Designing a nanobody against a DUF1844 domain-containing protein

The target is a DUF1844 domain-containing protein from a Planctomycetota bacterium: MTDEEKTAADAPLPGGNFRLFVQKLGYQALISMGLLDNPITNERSSNLSHAESIIDDLRMLRDKTAGNLEKDEKEHIEKVVSDLQHHFVTLQQKAGSES

The starting nanobody, numbered sequentially along its chain, is: QVQLQESGGGLVQPGGSLRLSCAASGSISDIYIMGWYRQDPGKGRELVALILKVFLTQYAGSVKGRFTISRDNAKNTVYLEMSSLKPEDTAVYYCNARSLSRRRGVEDFWGQGTQVTVSS

The two are predicted to dock like this:
Amino acid sequence: MTDEEKTAADAPLPGGNFRLFVQKLGYQALISMGLLDNPITNERSSNLSHAESIIDDLRMLRDKTAGNLEKDEKEHIEKVVSDLQHHFVTLQQKAGSES
Amino acid sequence: QVQLQESGGGLVQPGGSLRLSCAASGSISDIYIMGWYRQDPGKGRELVALILKVFLTQYAGSVKGRFTISRDNAKNTVYLEMSSLKPEDTAVYYCNARSLSRRRGVEDFWGQGTQVTVSS
Repeated sequence: MTDEEKTAADAPLPGGNFRLFVQKLGYQALISMGLLDNPITNERSSNLSHAESIIDDLRMLRDKTAGNLEKDEKEHIEKVVSDLQHHFVTLQQKAGSES
Repeated sequence: QVQLQESGGGLVQPGGSLRLSCAASGSISDIYIMGWYRQDPGKGRELVALILKVFLTQYAGSVKGRFTISRDNAKNTVYLEMSSLKPEDTAVYYCNARSLSRRRGVEDFWGQGTQVTVSS
């Protein structure tokens, strides 16, 4: 009996456990930016300091793993970091331009 | 300003397959996520699957291994491939798109819904 968890986790997710971890952090950053609903409350709320901390963690992970990633893993984390940084800046600029 | 056109619902036997499509048009450049939700009468909408611009995907536990979300960026279209369908999958399926812009912030857009019925 190999596990109902592995069966559910066997959905086509390229990049193995590294990609899944990057997805988890990216998801948490989006929730913290108010871009995805909080799964407990089903509402959006934001904590940009927390989101920035998660994005910083992803940048650190990208840098520390440089040279040790498969091509698809490297491309994935680079795109995740880039898109999260873009969203973060957009949110900062929206707040700044409103003042 | 974003219009979502869903298609592909219908009546199917248990164990069957359907493919839902959702085409986005209008002011689509700021969309960062698209997804599918479903709703039984008298209940709130439940996330089925979502896909982000950065190819992050997430599935409800009840559909993992049976449903696949995918995206055709050239057509601005998101698909939900549903297989091994069960009577419990019977619901109205709604496409969702969410955008982020500097001026308007976060906005949600919804399709009209498409009925999926799985009957024995």

All structures and binding effects described here are computed predictions, not measurements.

If we introduce Y32→A/L56→Y/T57→I/V106→A, we see much looser predicted binding, and the parent sequence stands. In the parent, CDR1 residue Y32 hydrogen-bonds to the backbone of target L35 and packs against target L35 and H87. L56 and T57 in CDR2 meet target Q23, and V106 in CDR3 rests on target R44. Alanine cannot replace the tyrosine's ring or hydroxyl, a plausible cost, but the mutant has no reliable pose and no single mutation can be blamed.

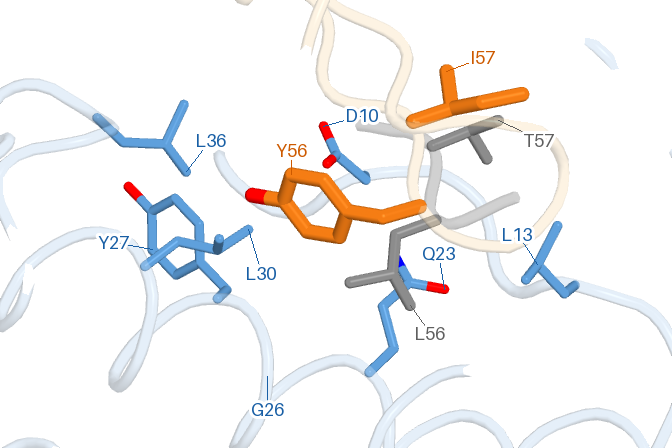
L56→Y/T57→I near target Q23 and Y27, with old side chains in gray, new ones in orange and target residues in blue. Only one of the repeated predictions is pictured each time, with dashes for its possible hydrogen bonds; the text follows the consensus of the predictions, so the two can differ.

The CDR2 mutation F55→I seems not to matter for predicted binding, so F55 stays. The phenylalanine only grazes target R19 and K79, and isoleucine only grazes target H76. Exchanging one loosely engaged hydrophobic side chain for another apparently costs and gains little.

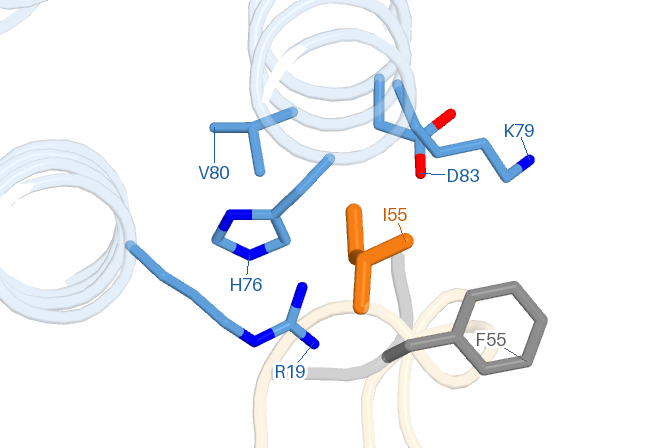
F55→I with target R19, H76 and K79.

Swapped into the parent sequence, L52→F leaves modelled binding about the same and is not kept. This CDR2 leucine packs against target L30, and the larger ring also reaches target D83 and H87. Extra contact need not be useful contact, perhaps here because phenylalanine offers these polar neighbors no conventional hydrogen bond.

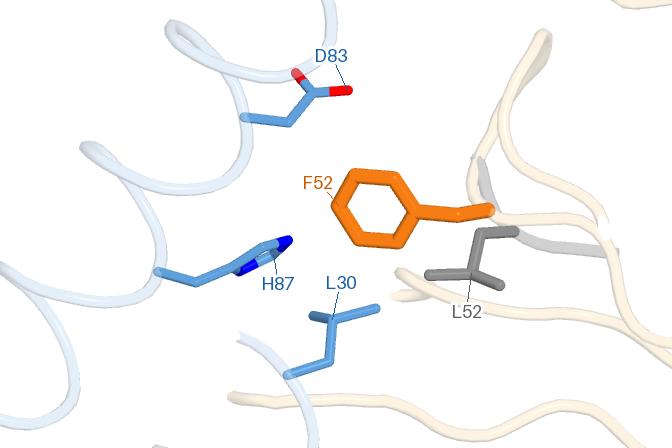
L52→F with target L30, D83 and H87.

With K53→S/F55→W, predicted affinity increases, and this mutant becomes the parent sequence. CDR2 position 53 barely reaches target K79 and D83 as either lysine or serine. The tryptophan, however, settles against target G26, L30, V80 and L84 and hydrogen-bonds to target D83, while binder L56 gains packing on target Y27. An indole suits such a site, with a broad face for hydrophobic helix surfaces and an NH for a carboxylate. The contacts point to W55, although this pair alone cannot separate the mutations.

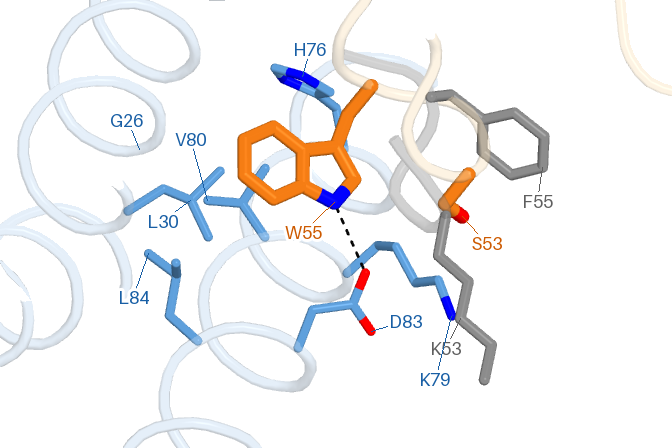
K53→S/F55→W with target G26, L30, V80, D83 and L84.

Once Y32→F/L50→F/R104→L/D108→E is introduced, the nanobody is predicted to be a far weaker binder, and the mutant is dropped. Phenylalanine lacks the hydroxyl that probably makes Y32's bond to the target L35 backbone, and glutamate lengthens the CDR3 side chain that forms a salt bridge with target R44. L50 in CDR2 and R104 in CDR3 only brush target L36 and K94, respectively. Even conservative mutations can upset polar geometry, but without a trustworthy pose that remains a guess.

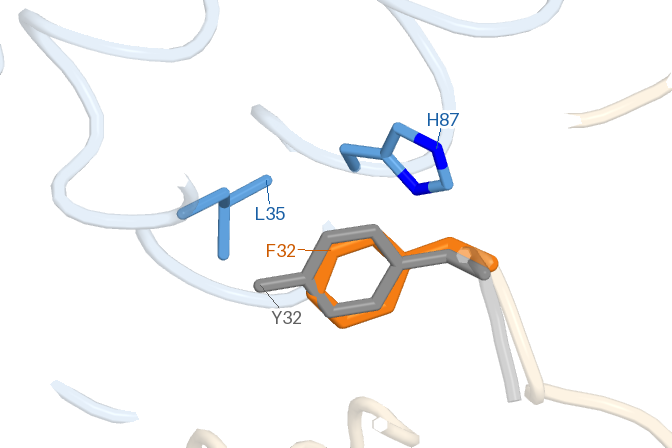
Y32→F with target L35 and H87.

For S53→Y/Q58→F/L100→K/R104→Q, the prediction is a large loss of affinity, and the parent sequence is retained. In the parent, L100 of CDR3 nestles among target L35, H87, T90 and L91, where a charged lysine would likely be unwelcome. Phenylalanine also cannot make the hydrogen bond that Q58 in CDR2 formed with target Y27 in the starting design. S53 and R104 have only marginal contacts to lose. The mutant's pose is uncertain, so these suspects cannot be told apart.

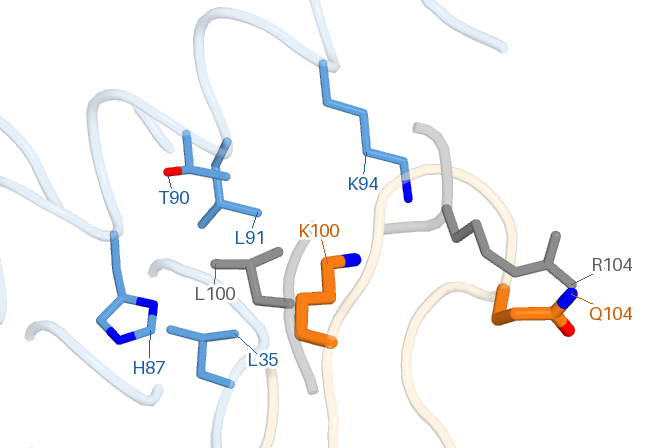
L100→K/R104→Q with target L35, H87, T90, L91 and K94.

If we make L52→F/T57→D/S101→N/R102→F, modelled binding becomes much looser, and nothing is carried forward. In the parent, L52 packs on target L30 and CDR3 residue R102 on target Q93, while T57 skims target Q23 and S101 skims target T90 and K94. Since L52→F was neutral in the starting design, suspicion falls on the other mutations or on its new setting near W55. No dependable pose emerges to decide the matter.

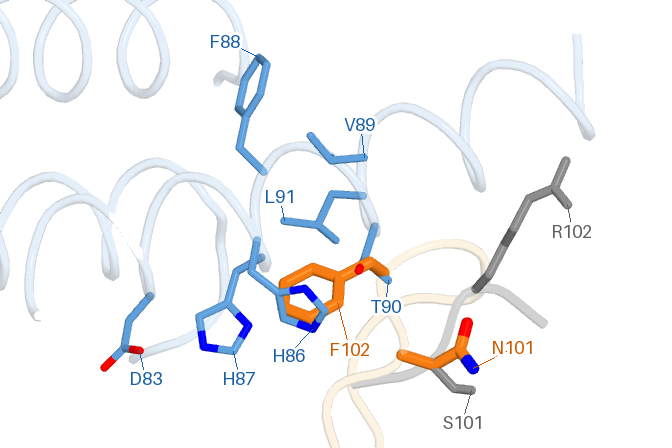
S101→N/R102→F laid onto the parent's pose, with target H87, T90 and L91.

R102→V appears to help predicted binding, and it joins the parent sequence. The arginine packs only against target Q93, whereas valine lies against T90, Q93 and K94 along that helix. A compact, uncharged side chain can plausibly sit close to the carbon-rich parts of these polar residues, and it removes a positive charge near the target's lysine.

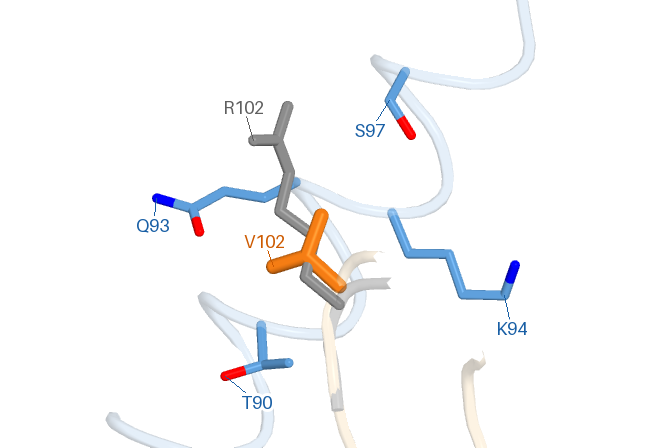
R102→V with target T90, Q93 and K94.

Placed in the parent sequence, S53→K/W55→F/L100→A/V102→R severely impairs modelled binding and is discarded. This mutant amounts to the starting design with alanine at 100, and its pose shifts. K53 has no stable contact, R102 keeps only target Q93, and A100 barely reaches target L35 and T90, giving up the leucine's packing. F55 does pack broadly, on target Q23, G26, Y27, L30, V80 and L84, and binder V54 picks up target K79. That seems insufficient to offset the emptier site at 100 and the lost hydrogen bond to target D83.

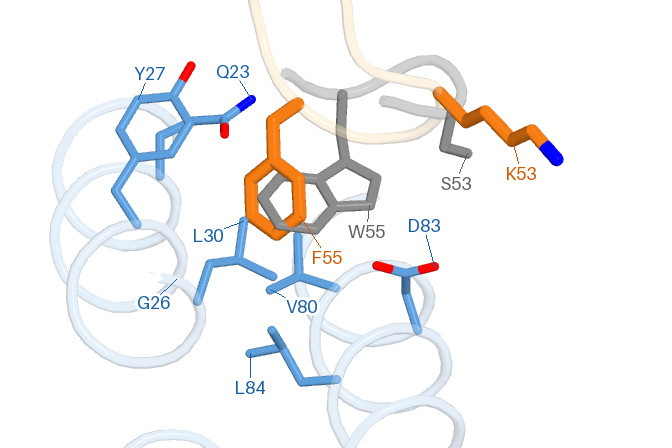
S53→K/W55→F with target Q23, Y27, L30, V80, D83 and L84.

With L100→I/V106→W, affinity is expected to decrease sharply, so the parent sequence stays. Isoleucine keeps target T90 and L91 but loses L35 and H87. It has the same size as leucine but branches nearer the backbone, which suggests that shape matters here. W106 packs on target R44, where valine only brushed G34, L35 and R44. Either mutation could contribute to the loss, since the new bulk may also disturb the loop.

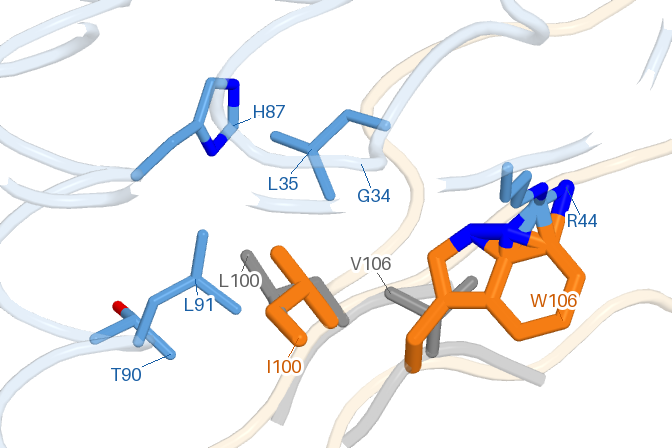
L100→I/V106→W with target L35, R44, H87, T90 and L91.

Once R104→E/G105→R is in place, the model predicts a much weaker binder, and the pair is set aside. Both CDR3 positions barely reach target K94 in the parent, and the mutant cannot be placed with confidence, so contacts explain little. Glycine allows backbone angles that arginine disfavors, and a change in loop shape is one possibility.

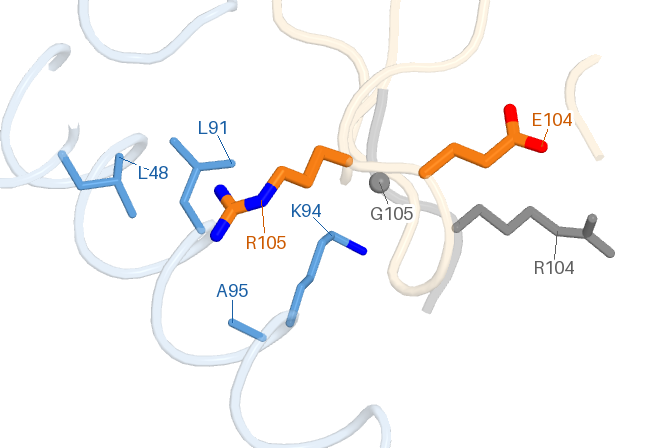
R104→E/G105→R with target L91, K94 and A95.

Y32→N/R98→K/S101→I/G105→P comes with a large predicted affinity loss and is not adopted. In the parent, Y32 and CDR3 residue R98 both hydrogen-bond to the target L35 backbone, and R98 forms a salt bridge with target D37 despite lying near the like-charged R44. Asparagine lacks tyrosine's reach, and lysine lacks arginine's spread of hydrogen-bond donors. Isoleucine and proline could also stiffen CDR3 at positions that hardly touch the target. With no reliable pose, all these explanations are tentative.

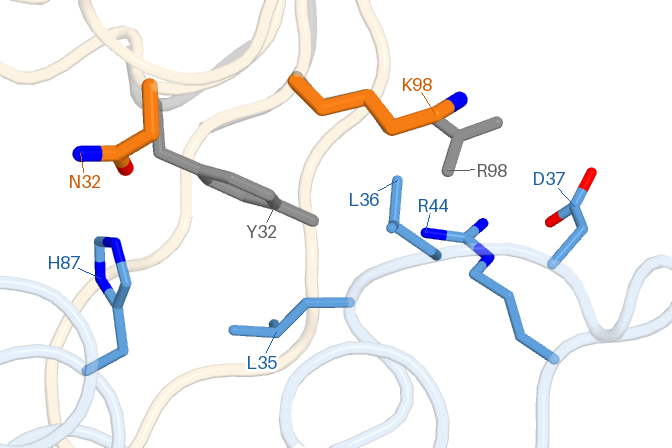
Y32→N/R98→K laid onto the parent's pose, with target L35, D37, R44 and H87.

If we introduce R104→D alone, predicted binding is far looser, and R104 stays. An acid near target K94 might look attractive, yet aspartate, like arginine, only grazes it, and the one new contact is binder R98 packing on target R44. The contacts do not explain this result. The arginine may matter through loop conformation or overall charge, which would fit the losses in every mutant that replaces it.

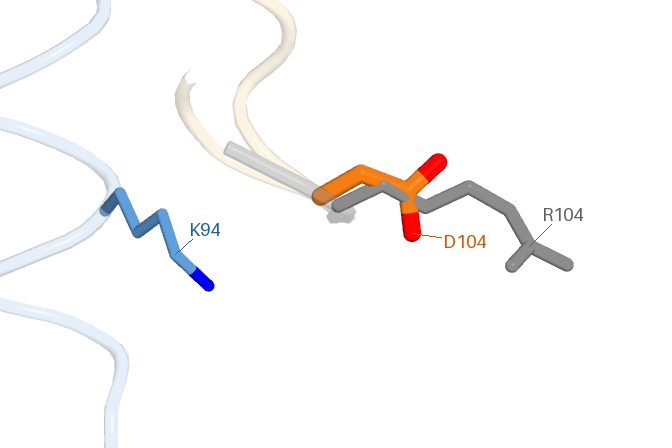
R104→D with target K94.

W55→F by itself seems to hurt modelled binding badly, and the tryptophan is retained. Phenylalanine loses the packing on target G26, L30, V80 and L84 along with the hydrogen bond to D83, and merely skims target Q23 and H76. Because S53 is still present, this mutant isolates position 55 and supports the idea that tryptophan drove the earlier gain.

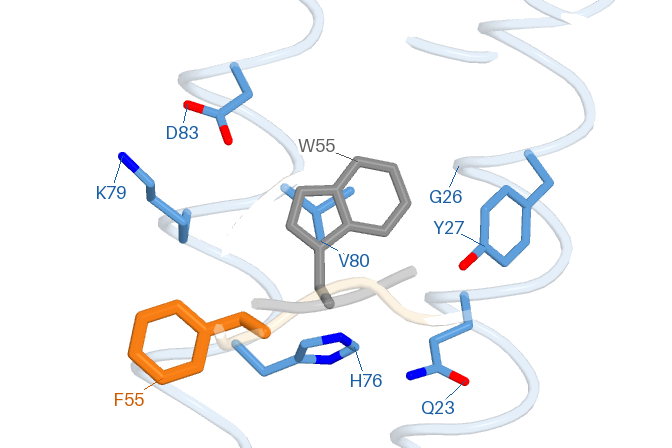
W55→F with target Q23, G26, H76, V80 and D83.

Swapped into the parent sequence, W55→Y/V106→Y greatly weakens predicted binding and is rejected. Tyrosine can donate a hydrogen bond, but its smaller ring and differently placed donor may not span both the hydrophobic patch and target D83. Y106 adds bulk where valine lightly touches target G34, L35 and R44. The mutant has no credible pose, so the share of each mutation is unknown.

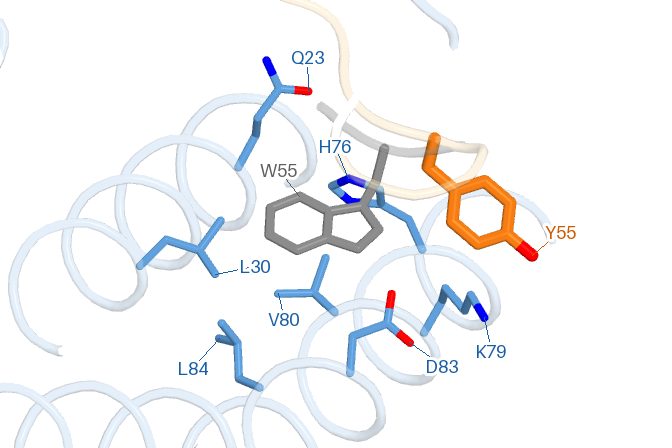
W55→Y laid onto the parent's pose, with target L30, V80, D83 and L84.

With I28→T/L52→H/V54→D/Q58→I, affinity is predicted to increase, and the mutant becomes the parent sequence. H52 keeps the packing on target L30 and adds a hydrogen bond to target H87, which phenylalanine did not provide. I58 packs against the ring of target Y27, which Q58 was by now barely touching. D54 brings a negative charge to the fringe of target K79, where valine had no steady contact, and CDR1 position 28 stays off the target. Binder R98 loses its salt bridge with target D37 and packs on R44. H52 and I58 look like the useful mutations, but neither is tested alone.

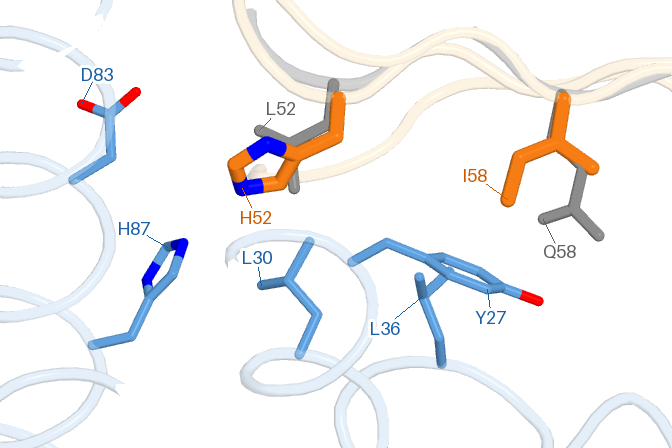
L52→H/Q58→I with target Y27, L30 and H87.

This last mutant is the best design overall, with a confidently modelled interface and predicted binding far better than at the start. It carries I28→T/L52→H/K53→S/V54→D/F55→W/Q58→I/R102→V, and its sequence is: QVQLQESGGGLVQPGGSLRLSCAASGSTSDIYIMGWYRQDPGKGRELVALIHSDWLTIYAGSVKGRFTISRDNAKNTVYLEMSSLKPEDTAVYYCNARSLSVRRGVEDFWGQGTQVTVSS

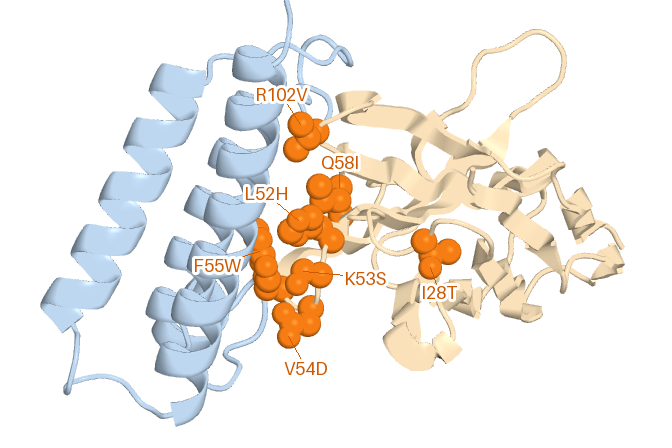
The whole final complex, with the target in pale blue, the binder in pale orange and side chains that differ from the start as orange spheres.

Against this target, the predictions most clearly favor tryptophan at binder position 55, covering target G26, L30, V80 and L84 while hydrogen-bonding to D83. Around it, the favored design has a small polar S53 that also bonds to target D83, an H52 that packs on target L30 and bonds to H87, and aliphatic L56 and I58 against target Y27. In CDR3, the predictions favor leucine at 100, among target L35, H87, T90 and L91, and a compact valine at 102 against target T90 and Q93.

The target's loop is held by binder Y32 and R98 bonding to the L35 backbone, by hydrophobic I33 and L50 on L36, and by acidic D108 paired with R44. These are worth preserving, though none is mutated on its own. The predictions argue against smaller rings at 55 and against aspartate in place of R104, however slight that arginine's contact looks. Less certainly, since the evidence comes from combined mutations, they disfavor shrinking, reshaping or charging L100, replacing G105, and putting large aromatics at 106.